A glutamate sits among aromatic and aliphatic side chains on the strands of the target, a DUF3284 domain-containing protein from Faecalibaculum, placing a charge in a largely nonpolar part of the binding site.

Target sequence: MVKASRVMNVPAQALFDMLIESVIYDIKQSTGKTVRPANFKKGTNYRKRIKTNAKGQKGVSVKVTVTELESPRIYEAKFEGGNDSYTVIRYEIEQLSEEGDEDGDYIRVTYTEDYNDVSKMAKPVRGFQKLIAKNNFKRTLKGMEESVKENMKLKEERAAEKKENAKNGDSSSDGE

The starting design is an 80-residue minibinder: DPPMNADYSFDESLEIILGLEKKYPKEDQKLFKEYLEKELIPSGDKKAMESLAHFFIREMLLAGLINLWLRKKFGKKGKR

Structure prediction before any mutation:
């Protein structure tokens, strides 16, 4: 099992929405299907394939099933790779700040990976694998917080521009 | 397509690792190559090489696309 967590200064719902957007994006990349957020729920499933060589002639595919979904707190999915091999990933979001806190929203996001076939890992590389995974998850969680903050900043800028343009009449929106 | 934990030869496993490690930052790629060249390749240990290939496949399936999506959505972060 691999586990990483990060305290973030963003609203829980904003982070959860971005996480779900990333999964819906993954579904579109994997299947070509556009899933509306309202239709994304526990039991949603799809097949995902990655290329394992440069020309993309070799690949690996898994069945992904959303096994738990509770906005804005929990997303869990099972990746089934055949031969009874599977991995369960889980994001949990814990509210740390009180409602109305003047310093804003603080949350703890915990990511876990649980493998049913860990006993089949070769012992010589296990420590190296854990180091790589830990570093990658730290970067991912940090990137998620940064992306939420950037998205919120962009929305604020667009709202301010729309207000200014409305005051100035039918003005120069053609520059966007 | 084979299952996620399929049997790979020593050479197939190496090809997979070298292909998938390119999704990581350059610092990590240097660490991977040093480990491969100094320890794993000289060992000739097929099971160890295969296990590392399985690991990179799993990591790419589980978390790699969130990073790709973040780069695409925000554009400027995709140069790693």
């Amino acid at each position: 099992m691999v586990k990483a967590s990060r305290v973030m200064n963003v609203p829980a719902q904003a982070l959860f929405d971005m996480l779900i957007e990333s999964v819906i994006y993954d579904i579109k990349q994997s299947t070509g299907k556009t899933v509306r957020p309202a239709n994304f729920k526990k039991g949603t499933n799809y097949r995902k394939r990655i290329k394992t060589n440069a020309k993309g002639q070799k690949g690996v595919s898994v069945k992904v099933t959303v096994t738990e979904l509770e906005s804005p707190r929990i997303y869990e999915a099972k990746f089934e790779g055949g031969n009874d091999s599977y991995t369960v990933i889980r994001y949990e979001i814990e509210q740390l700040s009180e409602e109305g806190d003047e310093d804003g929203d603080y949350i703890r996001v915990t990511y876990t990976e649980d493998y049913n076939d860990v006993s089949k890992m070769a012992k010589p590389v296990r420590g190296f694998q854990k180091l790589i995974a830990k570093n990658n998850f730290k970067r991912t969680l940090k990137g998620m917080e940064e992306s939420v903050k950037e998205n919120m900043k962009l929305k604020e800028e667009r709202a301010a521009e729309k207000k200014e343009n409305a005051k100035n009449g039918d003005s120069s929106s053609d520059g966007e | 397509d084979p299952p996620m934990n399929a049997d790979y030869s020593f050479d197939e496993s190496l090809e997979i690792i070298l292909g998938l490690e390119k999704k990581y930052p350059k610092e990590d790629q240097k660490l991977f190559k040093e480990y491969l060249e100094k320890e794993l390749i000289p060992s000739g240990d097929k099971k160890a090489m295969e296990s590392l290939a399985h690991f990179f496949i799993r990591e790419m399936l589980l978390a790699g696309l969130i990073n790709l999506w973040l780069r695409k959505k925000f554009g400027k972060k995709g140069k790693r």

All structures and binding effects described here are computed by a structure prediction model, and none is measured in a laboratory.

That glutamate is the target's Glu113. The binder's third helix runs past it and supplies most of the interface, while the second helix lies against a helical stretch of the target that includes Val125, Phe128 and Ile132. Each candidate is made from the running best and compared with it, and its mutations are carried forward only if it comes out ahead.

The first candidate, A48T in the third helix, is predicted to impair binding. Both alanine and threonine only graze the target's Ala122 and Val125, but the packing around them shifts. Val125 loses the binder's Tyr35 and Leu40 and meets its Ser51 and Leu52 instead. The larger, branched side chain may disturb how the second helix sits without adding a useful contact itself.

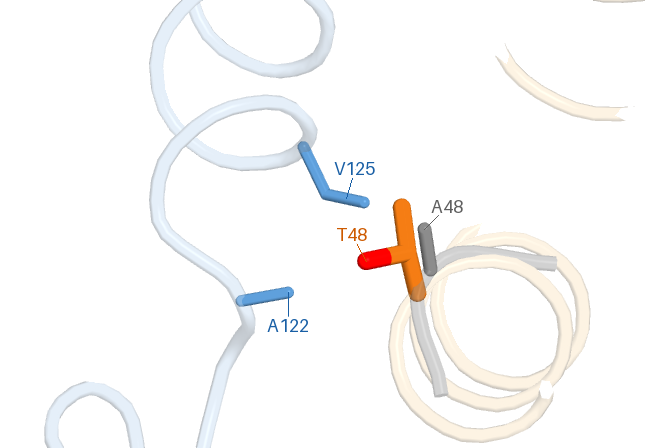
A48T beside the target's Ala122 and Val125, with the old side chain in gray, the new one in orange and target residues in blue. Dashes in these pictures mark polar contacts in a single prediction; the description keeps to bonds found in a majority of the models.

E59Q, further along the same helix, is predicted to be neutral. The binder's Glu59 packs against the target's Phe137 but lies near the like charge of Glu113. Glutamine removes that charge and makes only glancing contacts, so relief from repulsion may be offset by lost packing. The starting design remains the running best.

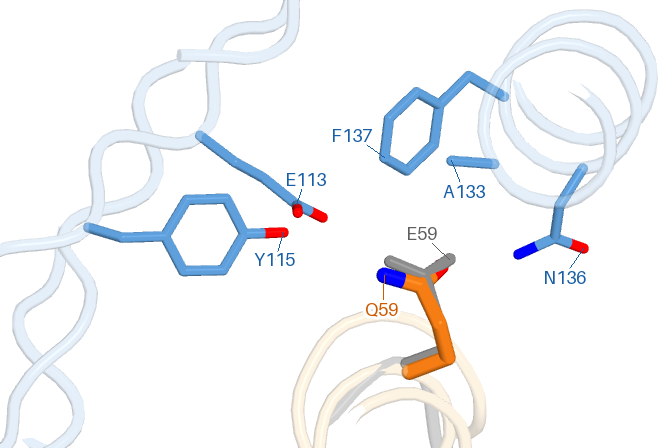
E59Q among the target's Glu113, Tyr115, Ala133, Asn136 and Phe137.

At the binder's N-terminus, D1S leaves predicted binding about the same. Aspartate forms a salt bridge with the target's Arg49 and rests against Gly59, whereas serine merely brushes Gly59 and Ser61. An ion pair at the end of a chain, where water can probably compete for both charges, seems to contribute little.

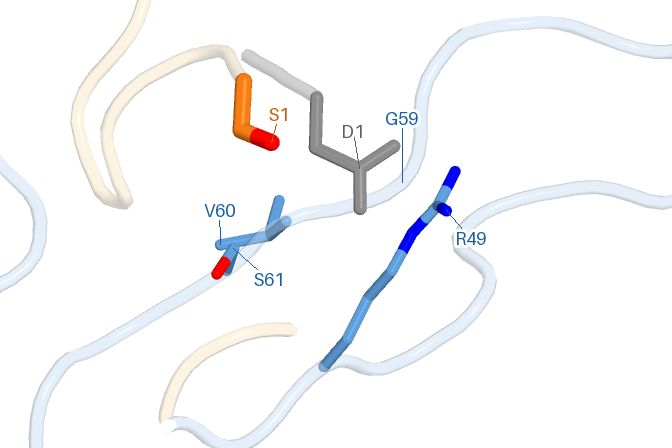
D1S near the target's Arg49, Gly59, Val60 and Ser61.

L62T, in the third helix, comes out ahead in the prediction. Leucine lies against the target's strand residues Phe79, Thr87, Ile89 and Glu113. Threonine keeps the packing with Phe79 and Ile89 and hydrogen-bonds to Glu113, while the binder's Glu59 trades its contact with the target's Phe137 for a hydrogen bond to Tyr115. A smaller, beta-branched side chain may fit more comfortably against these strands, and the new hydrogen bonds need not be the cause. L62T is carried forward.

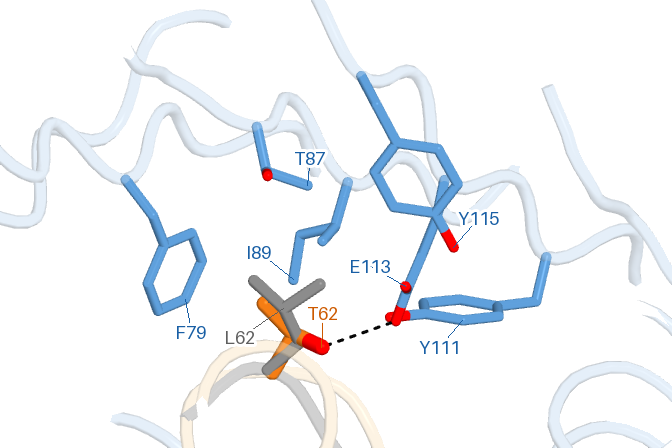
L62T facing the target's Phe79, Thr87, Ile89, Tyr111, Glu113 and Tyr115.

The first-helix mutation E15S makes no appreciable difference to predicted binding. Although the binder's Glu15 pairs with the target's Lys58 in the starting design, in the running best it only skims Lys58 and Asn53. Serine keeps a faint contact with Asn53, and there is apparently little to lose.

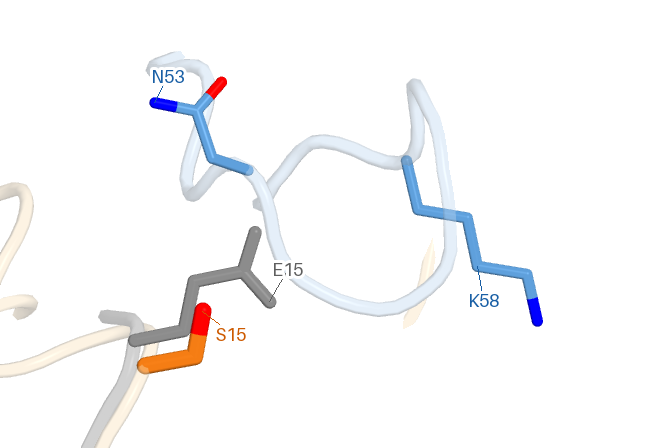
E15S alongside the target's Asn53 and Lys58.

F74R, near the end of the third helix, is neutral in the prediction. Phenylalanine and arginine both rest on the target's Ser147. That an aromatic ring and a long charged side chain do about equally well suggests a permissive edge of the interface.

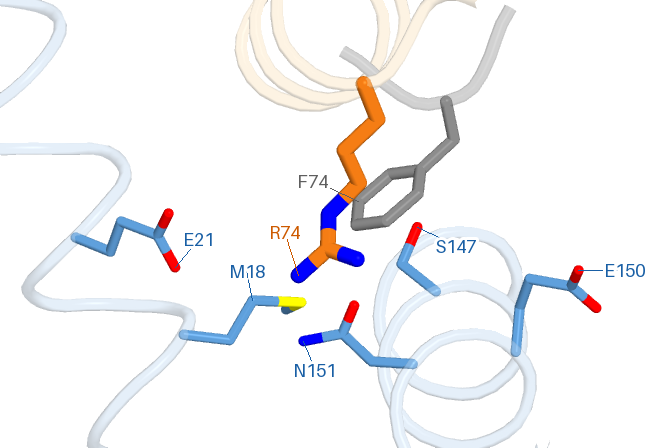
F74R with the target's Met18, Glu21, Ser147, Glu150 and Asn151.

The next candidate combines N5Y in the N-terminal loop, D28E in the second helix and K72I in the third, and it comes out behind in the prediction. Tyr5 packs against the target's Ser85, where asparagine has only light contacts with a polar loop region. Glu28 preserves the salt bridge to the target's Arg139 and adds a hydrogen bond to Asn135, while Ile72 gives up lysine's marginal contact with the target's Tyr25. The binder's Asp1 also loses its packing with the target's Gly59. These contacts do not clearly explain the result, and no single mutation can be blamed.

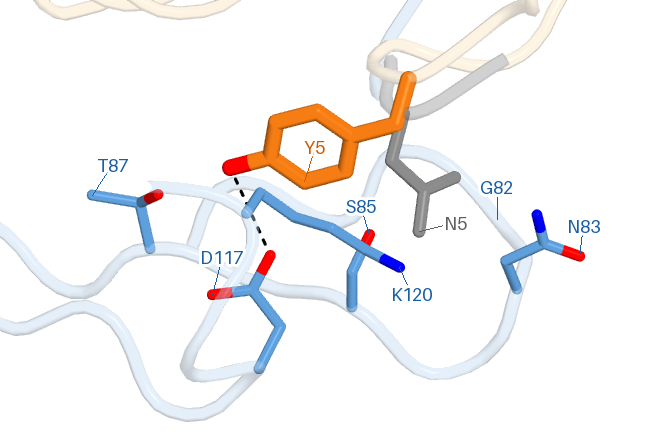
N5Y near the target's Gly82, Asn83, Ser85, Thr87, Asp117 and Lys120.

With T62V, predicted binding is essentially unchanged. Valine has nearly the shape of threonine, with a methyl in place of the hydroxyl. It contacts the target's Phe79, Thr87, Ile89 and Glu113 but cannot make the side-chain hydrogen bond to Glu113. This points to compact shape as the likely advantage over leucine. Thr62 stays in the running best.

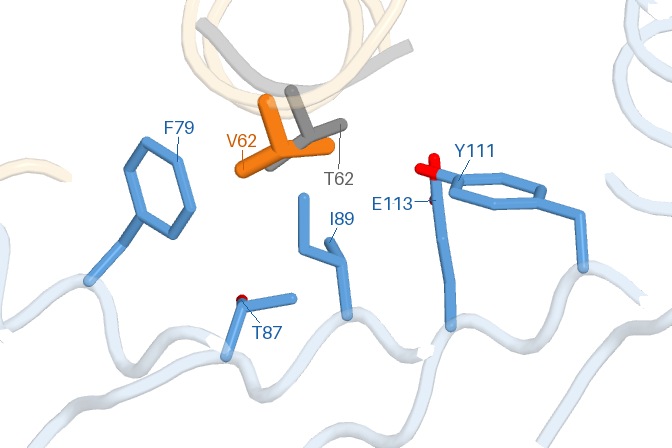
T62V facing the target's Phe79, Thr87, Ile89, Tyr111 and Glu113.

E59Q, now made with Thr62 in place, is again predicted to be neutral. Glutamate hydrogen-bonds to the target's Tyr115 despite the nearby charge of Glu113, whereas glutamine bonds to Glu113 itself. The exchange looks chemically attractive, but packing is lost elsewhere, including between the binder's Ala63 and the target's Phe137. In neither background does removing the charge bring a net gain.

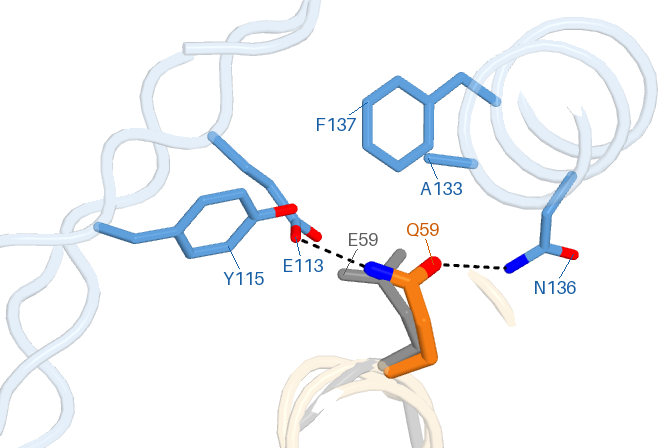
E59Q beside the target's Glu113, Tyr115, Ala133, Asn136 and Phe137.

A63Q, in the third helix, comes out level with the running best in the prediction. Alanine touches the target's Phe137 and bonds to Glu113 through its backbone. Glutamine reaches further, packing against Tyr111 and Phe137 and hydrogen-bonding to Tyr111 and Thr140. There appears to be room for a longer side chain, though the cost of taking an amide out of water may cancel what its bonds provide.

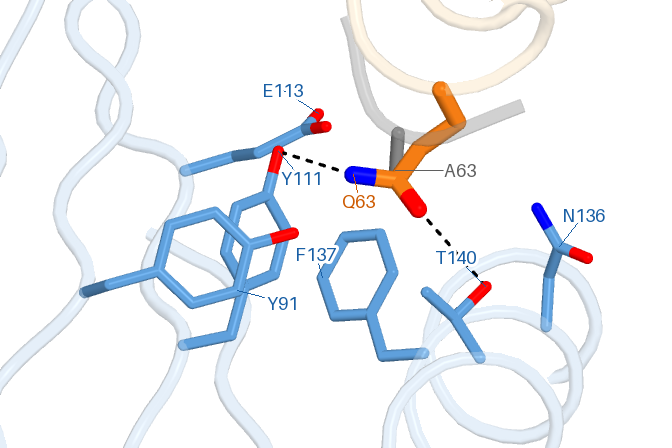
A63Q among the target's Tyr91, Tyr111, Glu113, Asn136, Phe137 and Thr140.

Further down that helix, W69F has little predicted effect. Tryptophan covers the target's helical residues Met18, Glu21, Ser22 and Tyr25, and phenylalanine retains all but Met18. The smaller ring seems sufficient for this surface, but it offers no advantage and Trp69 is kept.

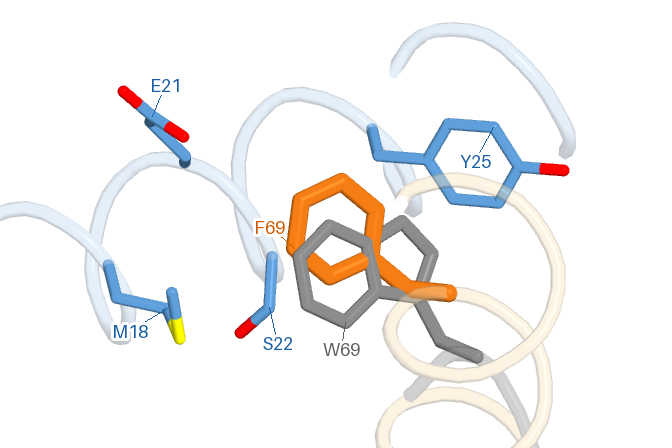
W69F against the target's Met18, Glu21, Ser22 and Tyr25.

F32I, in the second helix, is predicted to improve binding. Both side chains pack against the target's Phe128 and Ile132, and no contacts change elsewhere, so the contacts alone do not account for the gain. A compact aliphatic group may simply nest between these two hydrophobic residues better than a rigid ring does. F32I joins L62T in the running best.

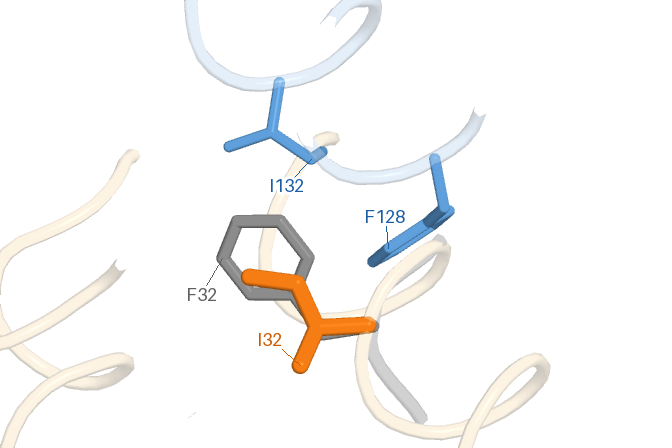
F32I next to the target's Phe128 and Ile132.

Together, L31V and Y35L in the second helix and F55Y in the third are predicted to be strongly deleterious. Val31 keeps leucine's contact with the target's Ile132 and adds Phe128. Leu35 still meets Phe128 but loses tyrosine's packing with the target's Val125 and its hydrogen bond to the backbone of Pro124. Tyr55 retains the ring's contacts with the target's Gln129, Ile132 and Ala133 and adds a bond to the Ala133 backbone. Elsewhere, the binder's Ser51 and Asn67 lose their hydrogen bonds to the target's Gln129 and Thr140, respectively. Losing several polar anchors could explain the large drop, but the share of each mutation is unknown.

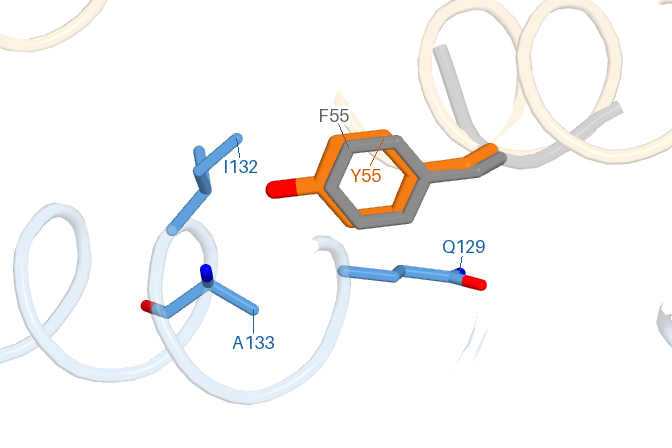
F55Y with the target's Gln129, Ile132 and Ala133.

F55Q on its own comes out behind in the prediction. Phenylalanine spans the target's Gln129, Ile132 and Ala133, while glutamine holds only Gln129, through packing and a hydrogen bond to its backbone. That bond probably cannot repay the loss of nonpolar cover over Ile132 and Ala133. The binder keeps Phe55.

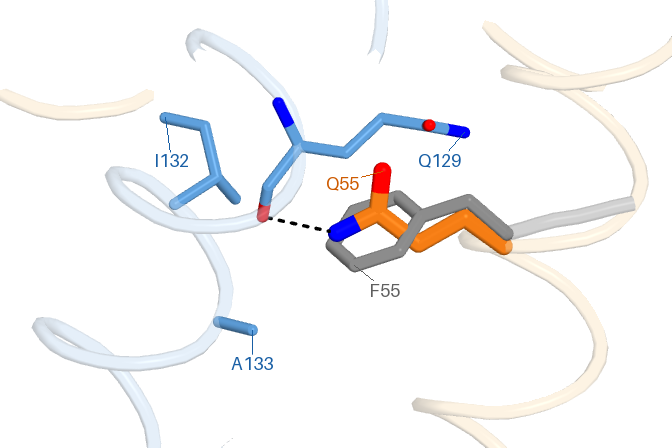
F55Q with the target's Gln129, Ile132 and Ala133.

A candidate combining G19Y in the first helix with A63M and L65G in the third is predicted to be beneficial. Where glycine has no lasting contact, Tyr19 lies along the target's Lys51, Thr52, Asn53 and Ala54. Met63 extends from alanine's contact with the target's Phe137 to reach Tyr111 and Thr140 as well, placing a flexible nonpolar chain against aromatic rings. Gly65 gives up leucine's packing against the target's Asp26. The added surface at binder positions 19 and 63 plausibly outweighs that loss, although no mutation is tested alone. All three are carried forward.

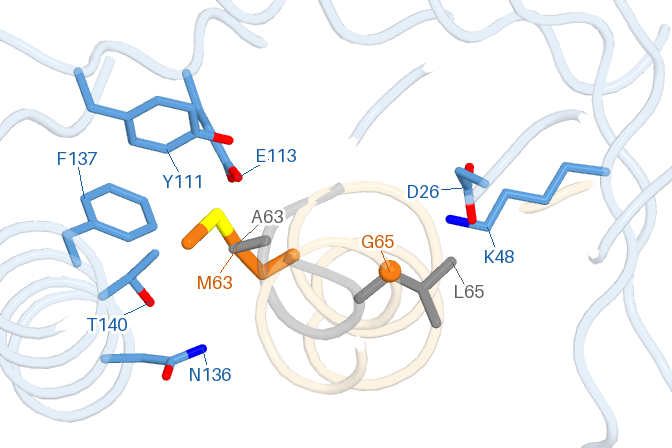
A63M and L65G with the target's Asp26, Lys48, Tyr111, Glu113, Phe137 and Thr140.

In the N-terminal loop, P2N is predicted to be neutral. Proline sits loosely by the target's Gly59, Val60 and Ser61, whereas asparagine forms backbone-to-backbone hydrogen bonds with Gly59 and Ser61. Meanwhile, the binder loses the packing of Asp1 with the target's Val60 and the salt bridge from Lys73 to the target's Glu21. These losses, or the greater flexibility of a loop with one less proline, may balance the new bonds.

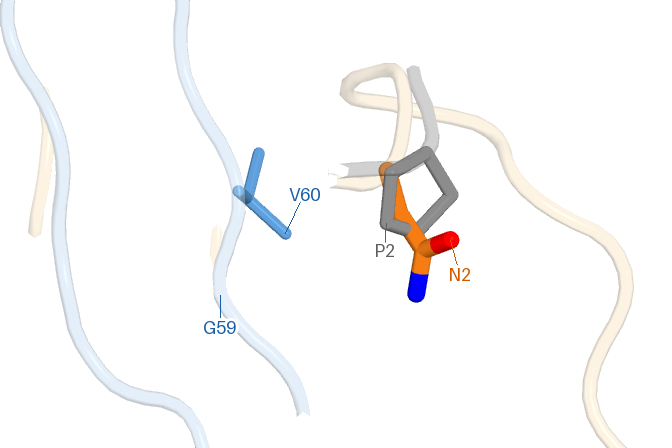
P2N beside the target's Gly59 and Val60.

F74L neither improves nor impairs predicted binding. In the running best, phenylalanine leans on the target's Glu146, and leucine reaches Gly143 and Ser147 too, while the salt bridge between the binder's Lys73 and the target's Glu21 is lost. As with arginine, the result suggests that side-chain identity matters little here.

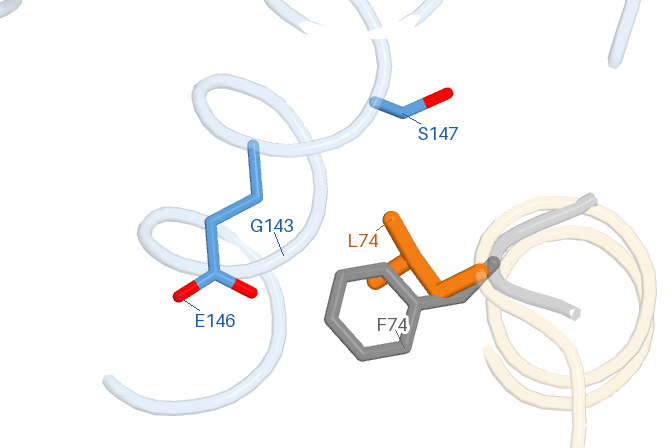
F74L near the target's Gly143, Glu146 and Ser147.

M63N, in the third helix, is predicted to impair binding. Methionine packs against the target's Tyr111, Phe137 and Thr140, but the shorter, polar asparagine makes only faint contacts in that area and probably leaves it underfilled. This supports a role for Met63 in the running best, though it does not show how much of the earlier gain comes from replacing alanine. Methionine stays.

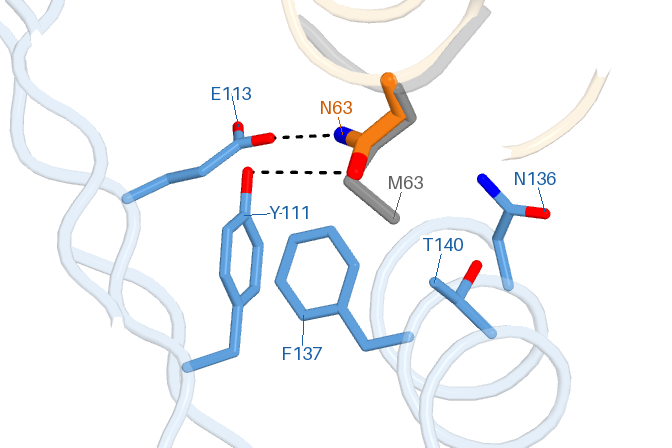
M63N among the target's Tyr111, Glu113, Asn136, Phe137 and Thr140.

The best design overall carries G19Y, F32I, L62T, A63M and L65G. It comes out far ahead of the starting design in the prediction, and its interface is modelled with confidence.

Final sequence: DPPMNADYSFDESLEIILYLEKKYPKEDQKLIKEYLEKELIPSGDKKAMESLAHFFIREMLTMGGINLWLRKKFGKKGKR

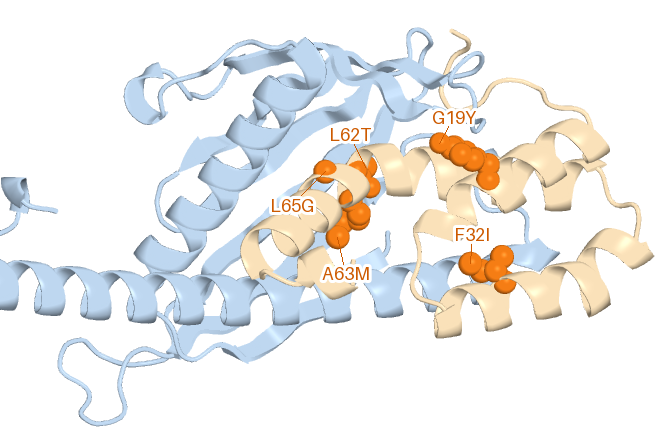
The final complex, with the target in pale blue, the binder in pale orange and the side chains that differ from the start as orange spheres.

The predictions favor a binder whose third helix fits closely around the target's Glu113 and its nonpolar neighbors. Binder position 62 suits a small beta-branched residue, threonine or valine, against the target's Phe79 and Ile89. Position 63 accommodates a long side chain reaching the target's Tyr111 and Phe137, with methionine preferred to asparagine and glutamine no better than alanine. Along the target's helix from Phe128 to Ala133, the favored binder residues are hydrophobic: isoleucine over phenylalanine at 32 and phenylalanine over glutamine at 55. The binder's Tyr19 and Gly65 are supported only as part of a combination, as is the case for preserving Tyr35 and the hydrogen bonds of Ser51.

The tested substitutions at binder positions 1, 2, 15, 59, 69 and 74 are tolerated without predicted gain. The predictions argue against threonine at 48, against the combinations N5Y/D28E/K72I and L31V/Y35L/F55Y, and against trading nonpolar packing at 55 or 63 for an amide that covers less of the target. On this surface they favor well-fitted packing more consistently than extra hydrogen bonds.